Minibinder substitutions against a DUF732 protein from Mycobacterium simiae

A proline near the start of a helix stood out at the binding site of this DUF732 domain-containing protein from Mycobacterium simiae. It lay against both the first and second helices of the starting design, a 79-residue minibinder whose third helix ran along a neighbouring surface. All structures and binding effects described here were computed rather than measured.

Target sequence: MRTLALLGIAALTTISGPLAHADPDGTGDSAFLATVRGAGIAFTDPDQAIASAKTVCELIGAGKPGPELVGDLIRNNPRLTTDQATRFVGISAKYYCPQQLTDTQASAR

Starting binder: SQEARDRRALRRISRRWTRHLVRALDAKGSMADVDRDLREWLEIAERLGIKPSPESRRLLRKLFRPARKAGILDPGPDD

Backbone model:
């Protein structure tokens, strides 16, 4: 352990990269969840909230305008406020498809 | 044509909505600007007959059932 730990700097210099071993579920998910809670949106299942956020990004990436998505969500979900739907869409895009929040992406295409 | 003008307006308003939303989320703007853009967008969309898609209905029905506590996201049953 002593000398192997130092020669196991191969663990420090192991080309296997600390990133592959240090990141089992991505730190962006935790930041996303914290931001959603901080915006006053409560949820019971973190994995469902993350999956829904990725679906928001898929719909936007397929060409659905953000306002259309918000309008669809409000119309079909009587317990959902406009503020909650809008904030959820914006936070989801910020964490999982931030390129959709810039004119550069839309203009370049 | 009027339809072509309305569709261009929807794209312009969507981009403005996005900019206002980014600012509001960064605490550099107000949700009031975002809400105003959304209302304008929806009014034009209604003239064009744009209807809700099935994917959006399924998505949020899963997120908020049951919301016995205010705003709690539903685990979402399988489709």
């Amino acid at each position: 352990m002593r000398t192997l730990a130092l020669l196991g700097i191969a663990a420090l210099t192991t080309i296997s990269g600390p990133l592959a071993h240090a990141d089992p579920d991505g730190t962006g998910d935790s930041a996303f969840l914290a931001t959603v809670r901080g915006a006053g949106i409560a949820f019971t299942d973190p994995d469902q909230a993350i999956a829904s956020a990725k679906t928001v990004c898929e719909l936007i990436g397929a060409g659905k305008p953000g306002p259309e998505l918000v309008g669809d969500l409000i119309r079909n979900n009587p317990r959902l406020t406009t503020d909650q739907a809008t904030r959820f869409v914006g936070i989801s895009a910020k964490y999982y498809c931030p390129q959709q929040l810039t004119d550069t992406q839309a203009s370049a295409r | 044509s009027q339809e072509a003008r309305d569709r261009r307006a929807l794209r312009r308003i969507s981009r403005r909505w996005t900019r206002h939303l980014v600012r509001a989320l960064d605490a550099k703007g107000s949700m009031a600007d975002v809400d105003r853009d959304l209302r304008e967008w929806l009014e034009i969309a209604e003239r064009l007959g744009i209807k809700p898609s099935p994917e959006s209905r399924r998505l949020l029905r899963k997120l908020f059932r049951p919301a016995r506590k205010a705003g709690i996201l539903d685990p979402g049953p399988d489709d």

That proline was target Pro67. Every substitution was made in the binder, and each mutant was built from and compared with the incumbent, the best design up to that point.

K62T replaced binder Lys62, a third-helix residue that only grazed target Gln48. Our model estimated that it left binding essentially unchanged, and the incumbent stayed. The threonine rested more fully against Gln48, but this small polar contact apparently added little.

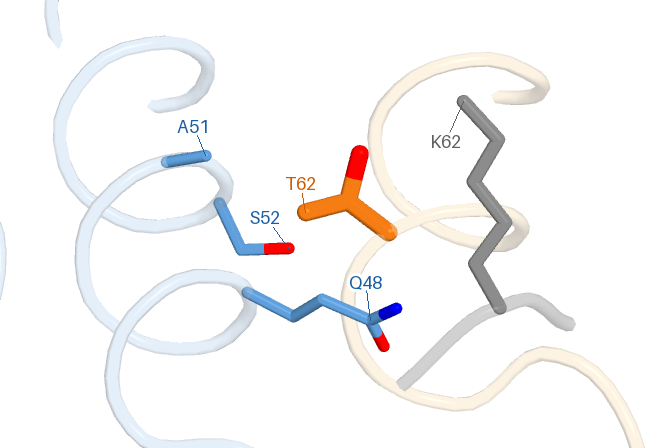
K62T near target Gln48, Ala51 and Ser52, with the old side chain in gray, the new one in orange and target residues in blue. Only one of the repeated predictions is pictured each time, with dashes for its possible hydrogen bonds; only those that persist from model to model count as bonds in the text.

The binder was altered by W41Y in the second helix, where Trp41 lay against target Pro65, Pro67 and Glu68. Its predicted grip tightened, and the mutant became the incumbent. Tyr41 kept those contacts and added a hydrogen bond to Glu68, while binder Leu42 came to rest on target Gly71. Tyrosine probably suited this spot because its ring could cover the prolines while its hydroxyl met the carboxylate.

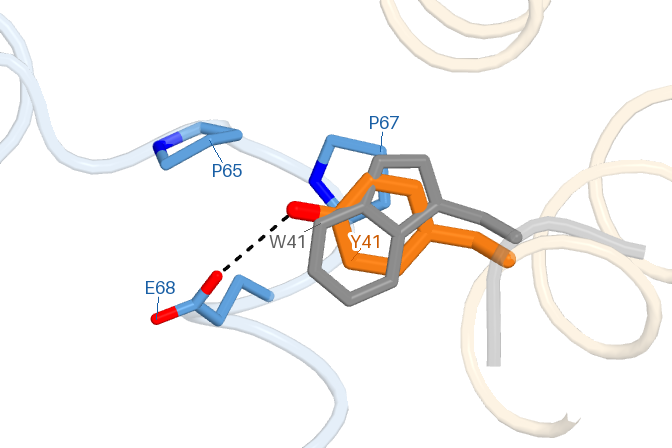
W41Y beside target Pro65, Pro67 and Glu68.

Y41W+S53T restored the tryptophan in place of the tyrosine bonded to target Glu68, and changed loop residue Ser53, whose backbone hydrogen-bonded to target Asp72. The target was predicted to be bound worse than by the incumbent, which was retained. Both hydrogen bonds disappeared, as did the contacts of binder Ser14 with target Pro67 and binder Leu42 with target Gly71. Undoing W41Y could explain the decline, though S53T may have contributed.

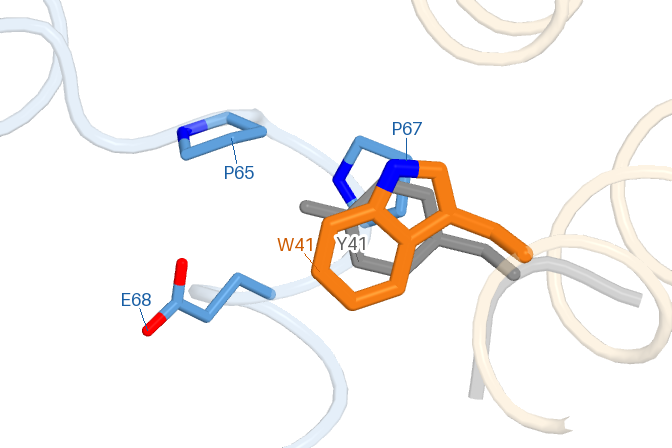
Y41W beside target Pro65, Pro67 and Glu68.

E55K+S56E changed two third-helix neighbours, Glu55, which touched target Leu59, and Ser56, which touched target Asp72. Our model estimated that the pair boosted binding, and both were carried forward. The binder shifted on the target. Glu56 lay against target Leu59 and Lys64 and formed salt bridges with Lys64 and Arg109, despite the like charge of target Glu68 nearby, whereas Lys55 only brushed target Ala62. Binder Leu59 and Leu60 gained contacts with target Glu58 and Leu59, respectively. The salt bridges were a plausible cause, but this mutant could not separate the two substitutions.

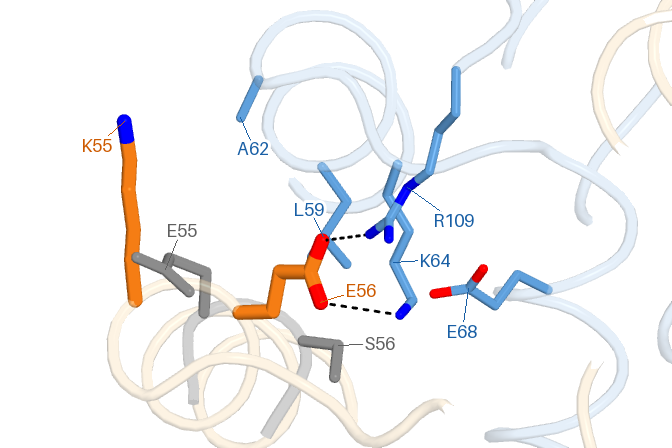
E55K+S56E near target Leu59, Ala62, Lys64, Glu68 and Arg109, with the old binder laid onto the new pose.

The binder was altered by P52M+E56I, replacing a loop proline that skimmed target Asp72 and the glutamate paired with target Lys64 and Arg109. Its grip was computed to loosen, so the incumbent stayed. Met52 settled against Asp72, but Ile56 hardly reached target Leu59 and Lys64, and the binder moved. Losing the salt bridges was the likeliest reason, although the proline change could also have mattered.

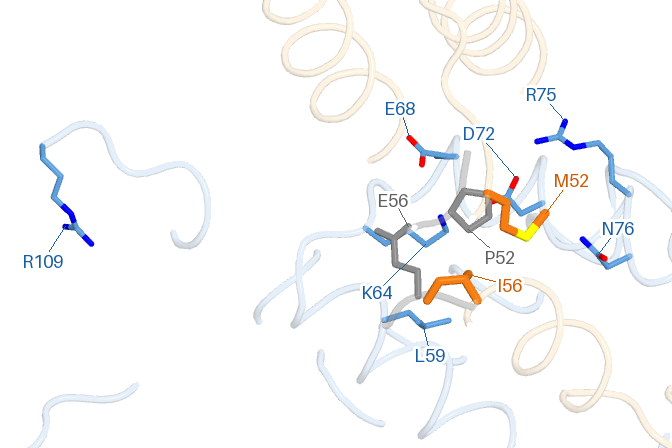
P52M+E56I near target Leu59, Lys64, Glu68, Asp72 and Arg109.

E56P+L59K replaced the same salt-bridging glutamate along with binder Leu59, which sat on target Glu58 and Leu59. The target was predicted to be bound far worse than by the incumbent, and the mutant was dropped. In a shifted pose, Pro56 touched target Asn76, Lys59 touched target Thr55, and the salt bridges from position 56 were gone. Proline may also have disturbed the helix, and lysine may have fitted poorly against a leucine, but their shares of the loss were unknown.

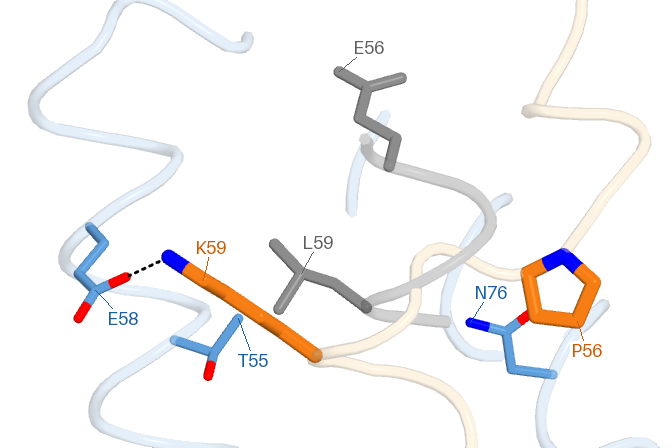
E56P+L59K near target Thr55, Glu58 and Asn76, with the old binder laid onto the new pose.

R11K changed a first-helix arginine that touched target Ala108 and Arg109. Our model estimated that binding did not change appreciably, and Arg11 was kept. The lysine made no lasting contact, suggesting that this touch on the target's tail was worth little.

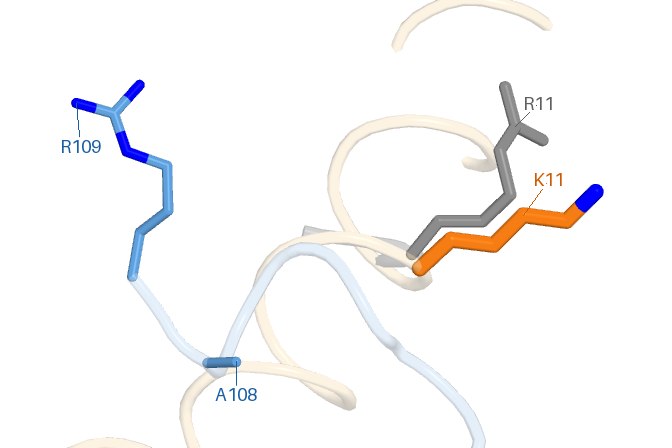
R11K near target Ala108 and Arg109.

The binder was altered by I50L+F64L. Ile50, in a loop, grazed target Glu68, and Phe64, in the third helix, lay on target Leu73 and Asn76. The predicted grip stayed about as it was, and neither substitution was adopted. Leu50 remained marginal, and Leu64 kept only the Leu73 contact. Binder Leu63 gained a contact with that same target leucine and a backbone hydrogen bond to target Ser52, perhaps making up for the missing ring.

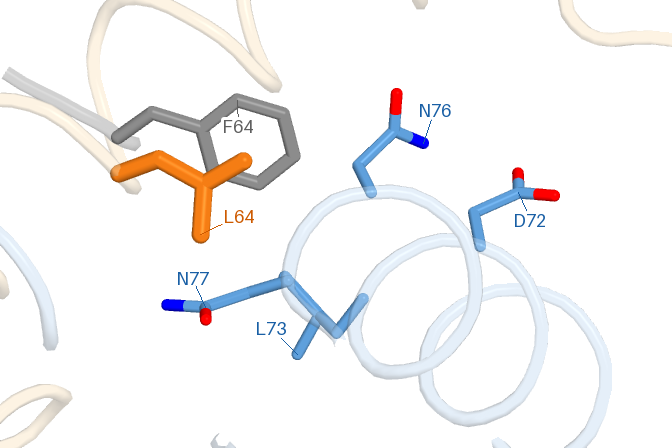
F64L among target Asp72, Leu73, Asn76 and Asn77.

F64Y added a hydroxyl to that ring lying on target Leu73 and Asn76. The target was expected to be bound about as well as by the incumbent, which stayed. Tyr64 kept both contacts and hydrogen-bonded to Asn76. The new bond may only have replaced bonds to water, leaving no net benefit.

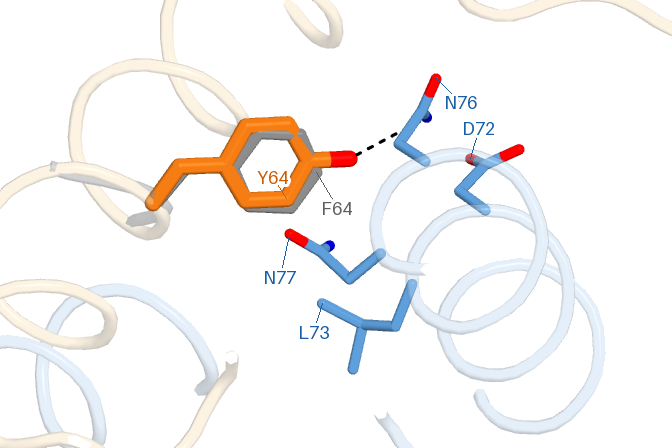
F64Y among target Asp72, Leu73, Asn76 and Asn77.

L59V+G71D shortened the binder leucine resting on target Glu58 and Leu59 and replaced a loop glycine that skimmed target Ala42 and Thr44. Our model estimated that binding was about the same, and the incumbent remained. Val59 only brushed target Thr55, and Asp71 found no stable partner. The pose shifted, costing binder Glu56 its packing but also easing it away from target Glu68, while binder Leu60 reached target Leu73. Gains and losses may have cancelled.

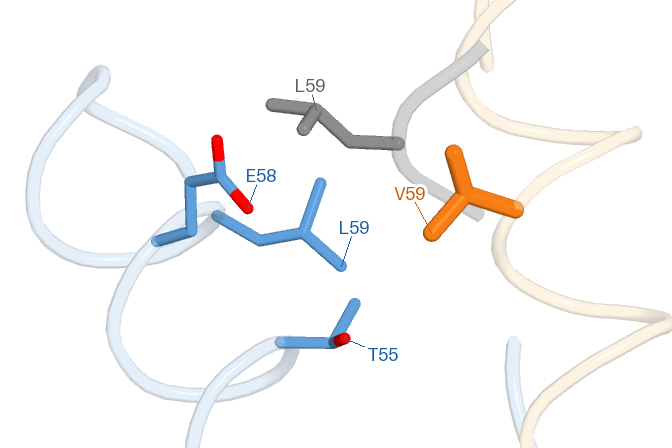
L59V near target Thr55, Glu58 and Leu59.

The binder was altered by M31W in the second helix, where Met31 touched target Thr86 and Arg87. Its computed grip was largely unaffected, and methionine was kept. Trp31 touched only Arg87, and binder Trp17 also lost contact with Thr86, so the extra bulk seemed to offer no better fit.

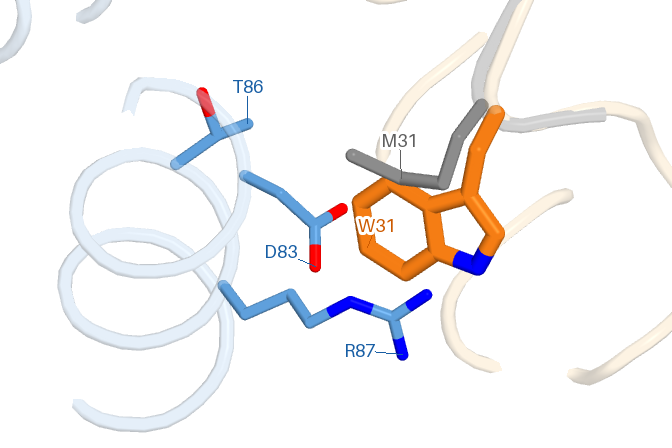
M31W near target Asp83, Thr86 and Arg87.

P66A replaced a proline within the third helix that touched target Gln48. The target was predicted to be bound better than by the incumbent, and the mutant took its place. Ala66 sat against target Ala51 and Ser52, and binder Leu63 gained a contact with target Leu59. Alanine restored a backbone amide hydrogen, which probably allowed a more regular helix, and its methyl group was small enough for a close approach.

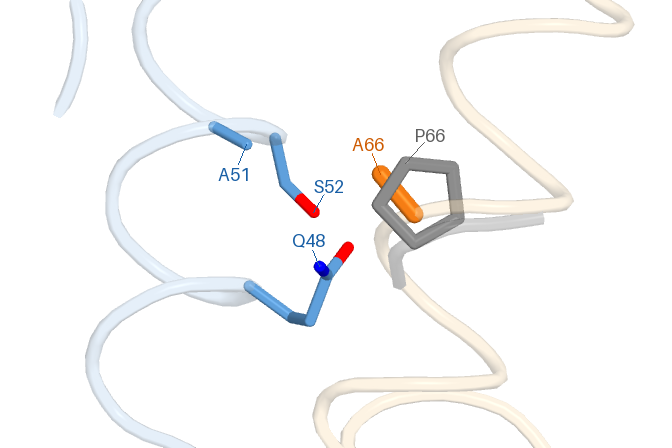
P66A near target Gln48, Ala51 and Ser52.

A67L+K69A changed third-helix residues Ala67, whose backbone hydrogen-bonded to target Ser52, and Lys69, which touched target Gln48. Our model estimated that the pair made little difference to binding, and it was not carried forward. Leu67 kept the hydrogen bond and added packing on Ser52 and target Phe88, while Ala69 still touched Gln48. The contacts did not explain why the added packing brought no gain.

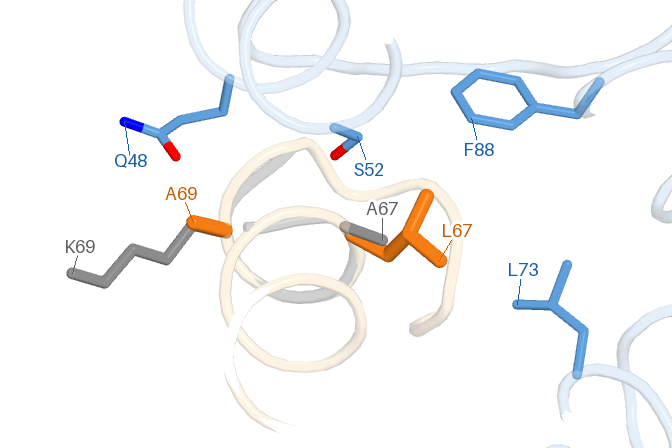
A67L+K69A near target Gln48, Ser52, Leu73 and Phe88.

The binder was altered by R15L in the first helix, where Arg15 touched target Thr104. Its predicted grip held roughly steady, and the incumbent stayed. Leu15 touched both Thr104 and target Ser107, small polar residues that presumably offered a leucine little to bury.

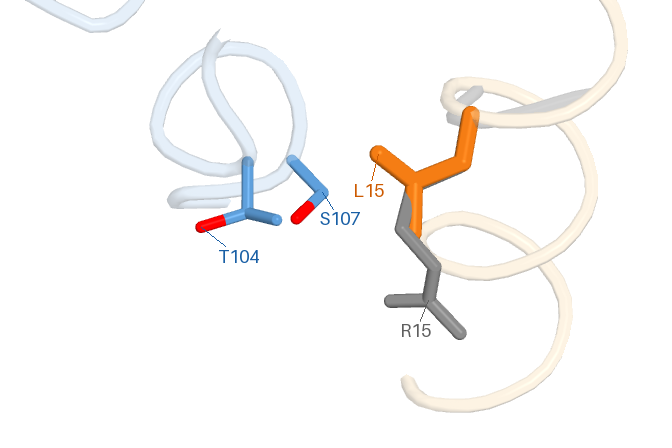
R15L near target Thr104 and Ser107.

Y41M replaced the tyrosine that covered target Pro65 and Pro67 and hydrogen-bonded to target Glu68. The target was predicted to be bound worse than by the incumbent, so tyrosine stayed. Met41 still touched the prolines but lost Glu68 altogether, and binder Ser14 lost target Pro67. Methionine and tryptophan both lacked the bond to Glu68, which suggested that hydrophobic cover alone did not match tyrosine here.

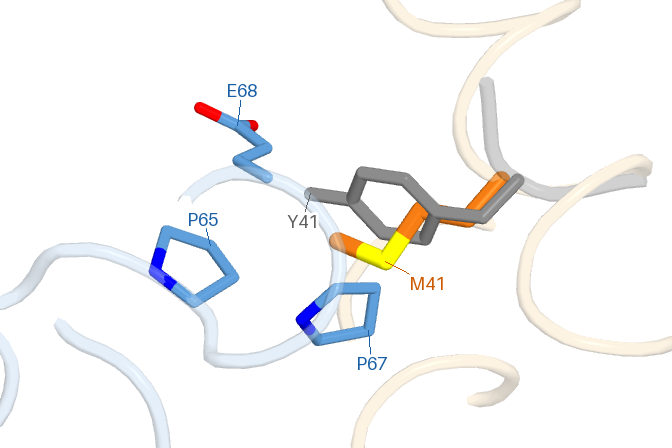
Y41M beside target Pro65, Pro67 and Glu68.

L38I+K55E changed second-helix Leu38, which lay on target Pro67 and Val70, and reverted Lys55, which brushed target Ala62. Our model estimated that binding stayed about level, and the incumbent was retained. Ile38 kept both contacts, and Glu55 was as marginal as the lysine. The tolerated charge reversal hinted that S56E had supplied the earlier gain from E55K+S56E.

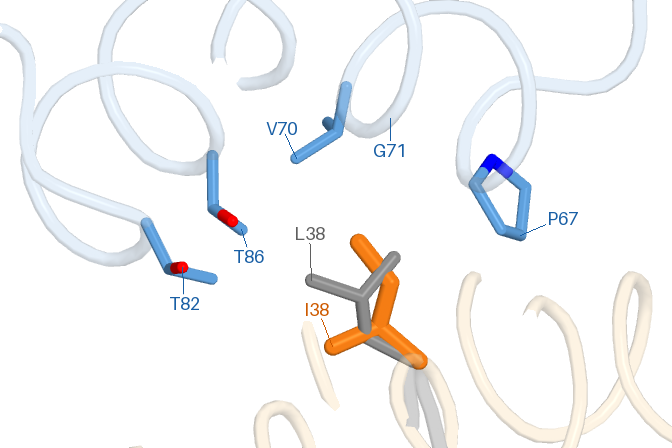
L38I near target Pro67, Val70, Gly71, Thr82 and Thr86.

The binder was altered by R7L+D74E. Arg7, in the first helix, had no regular contact with the target, and Asp74, in the terminal loop, formed a salt bridge with target Arg79. The modelled grip was much as before, and neither substitution was kept. Leu7 stayed clear of the target and Glu74 preserved the salt bridge, so either acidic side chain appeared to serve.

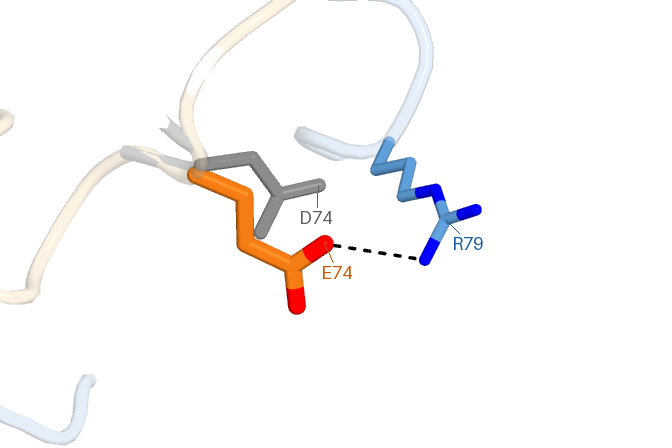
D74E beside target Arg79.

K55L put a hydrophobic residue in place of the lysine that brushed target Ala62. The target was expected to be bound about as well as by the incumbent, which stayed. Leu55 likewise only grazed Ala62, and position 55 probably lay too far out in this pose for its chemistry to matter.

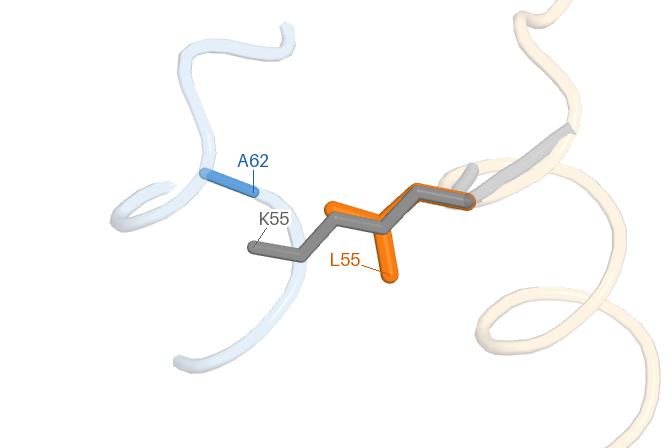
K55L near target Ala62.

The best design overall carried W41Y+E55K+S56E+P66A. It was predicted to bind far better than the starting design, with a confidently modelled interface.

Final binder: SQEARDRRALRRISRRWTRHLVRALDAKGSMADVDRDLREYLEIAERLGIKPSPKERRLLRKLFRAARKAGILDPGPDD

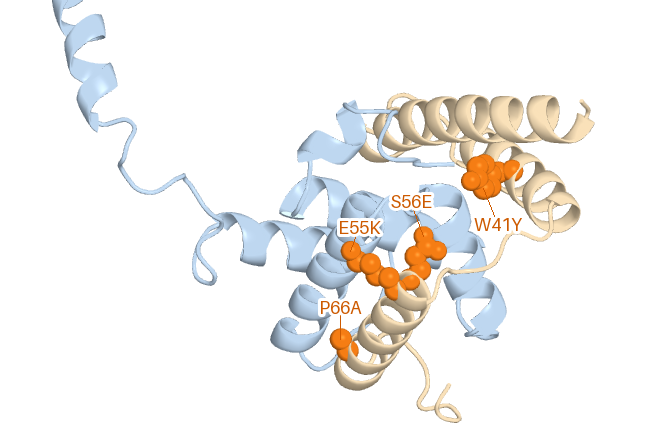
The whole final complex, with the target in pale blue, the binder in pale orange and side chains that differ from the start as orange spheres.

The predictions favored tyrosine at binder position 41, covering target Pro65 and Pro67 while hydrogen-bonding to Glu68. They also favored glutamate at 56, paired with target Lys64, although that position was only ever changed alongside another. At 66 they preferred alanine, a small helix-forming residue, against target Ala51 and Ser52.

Hydrophobic packing made up much of the remaining modelled interface. Binder Trp17 and Leu38 covered target Pro67 and Val70, binder Leu21 and Leu25 covered target Gly90, binder Leu59, Leu60 and Leu63 surrounded target Leu59, and binder Ile72 reached target Phe43 and Phe88. Binder Asp26, Lys62 and Asp74 formed salt bridges with target Lys94, Glu58 and Arg79, respectively. Most of these positions were never varied, so their importance was inferred from contacts alone.

The predictions argued against methionine or tryptophan at 41, against proline at 66, and against the paired changes that traded Glu56 for isoleucine or proline, especially E56P+L59K. They gave no reward for the changes tried at binder positions 11, 15 and 55, or for extra bulk at 31 and a hydroxyl at 64.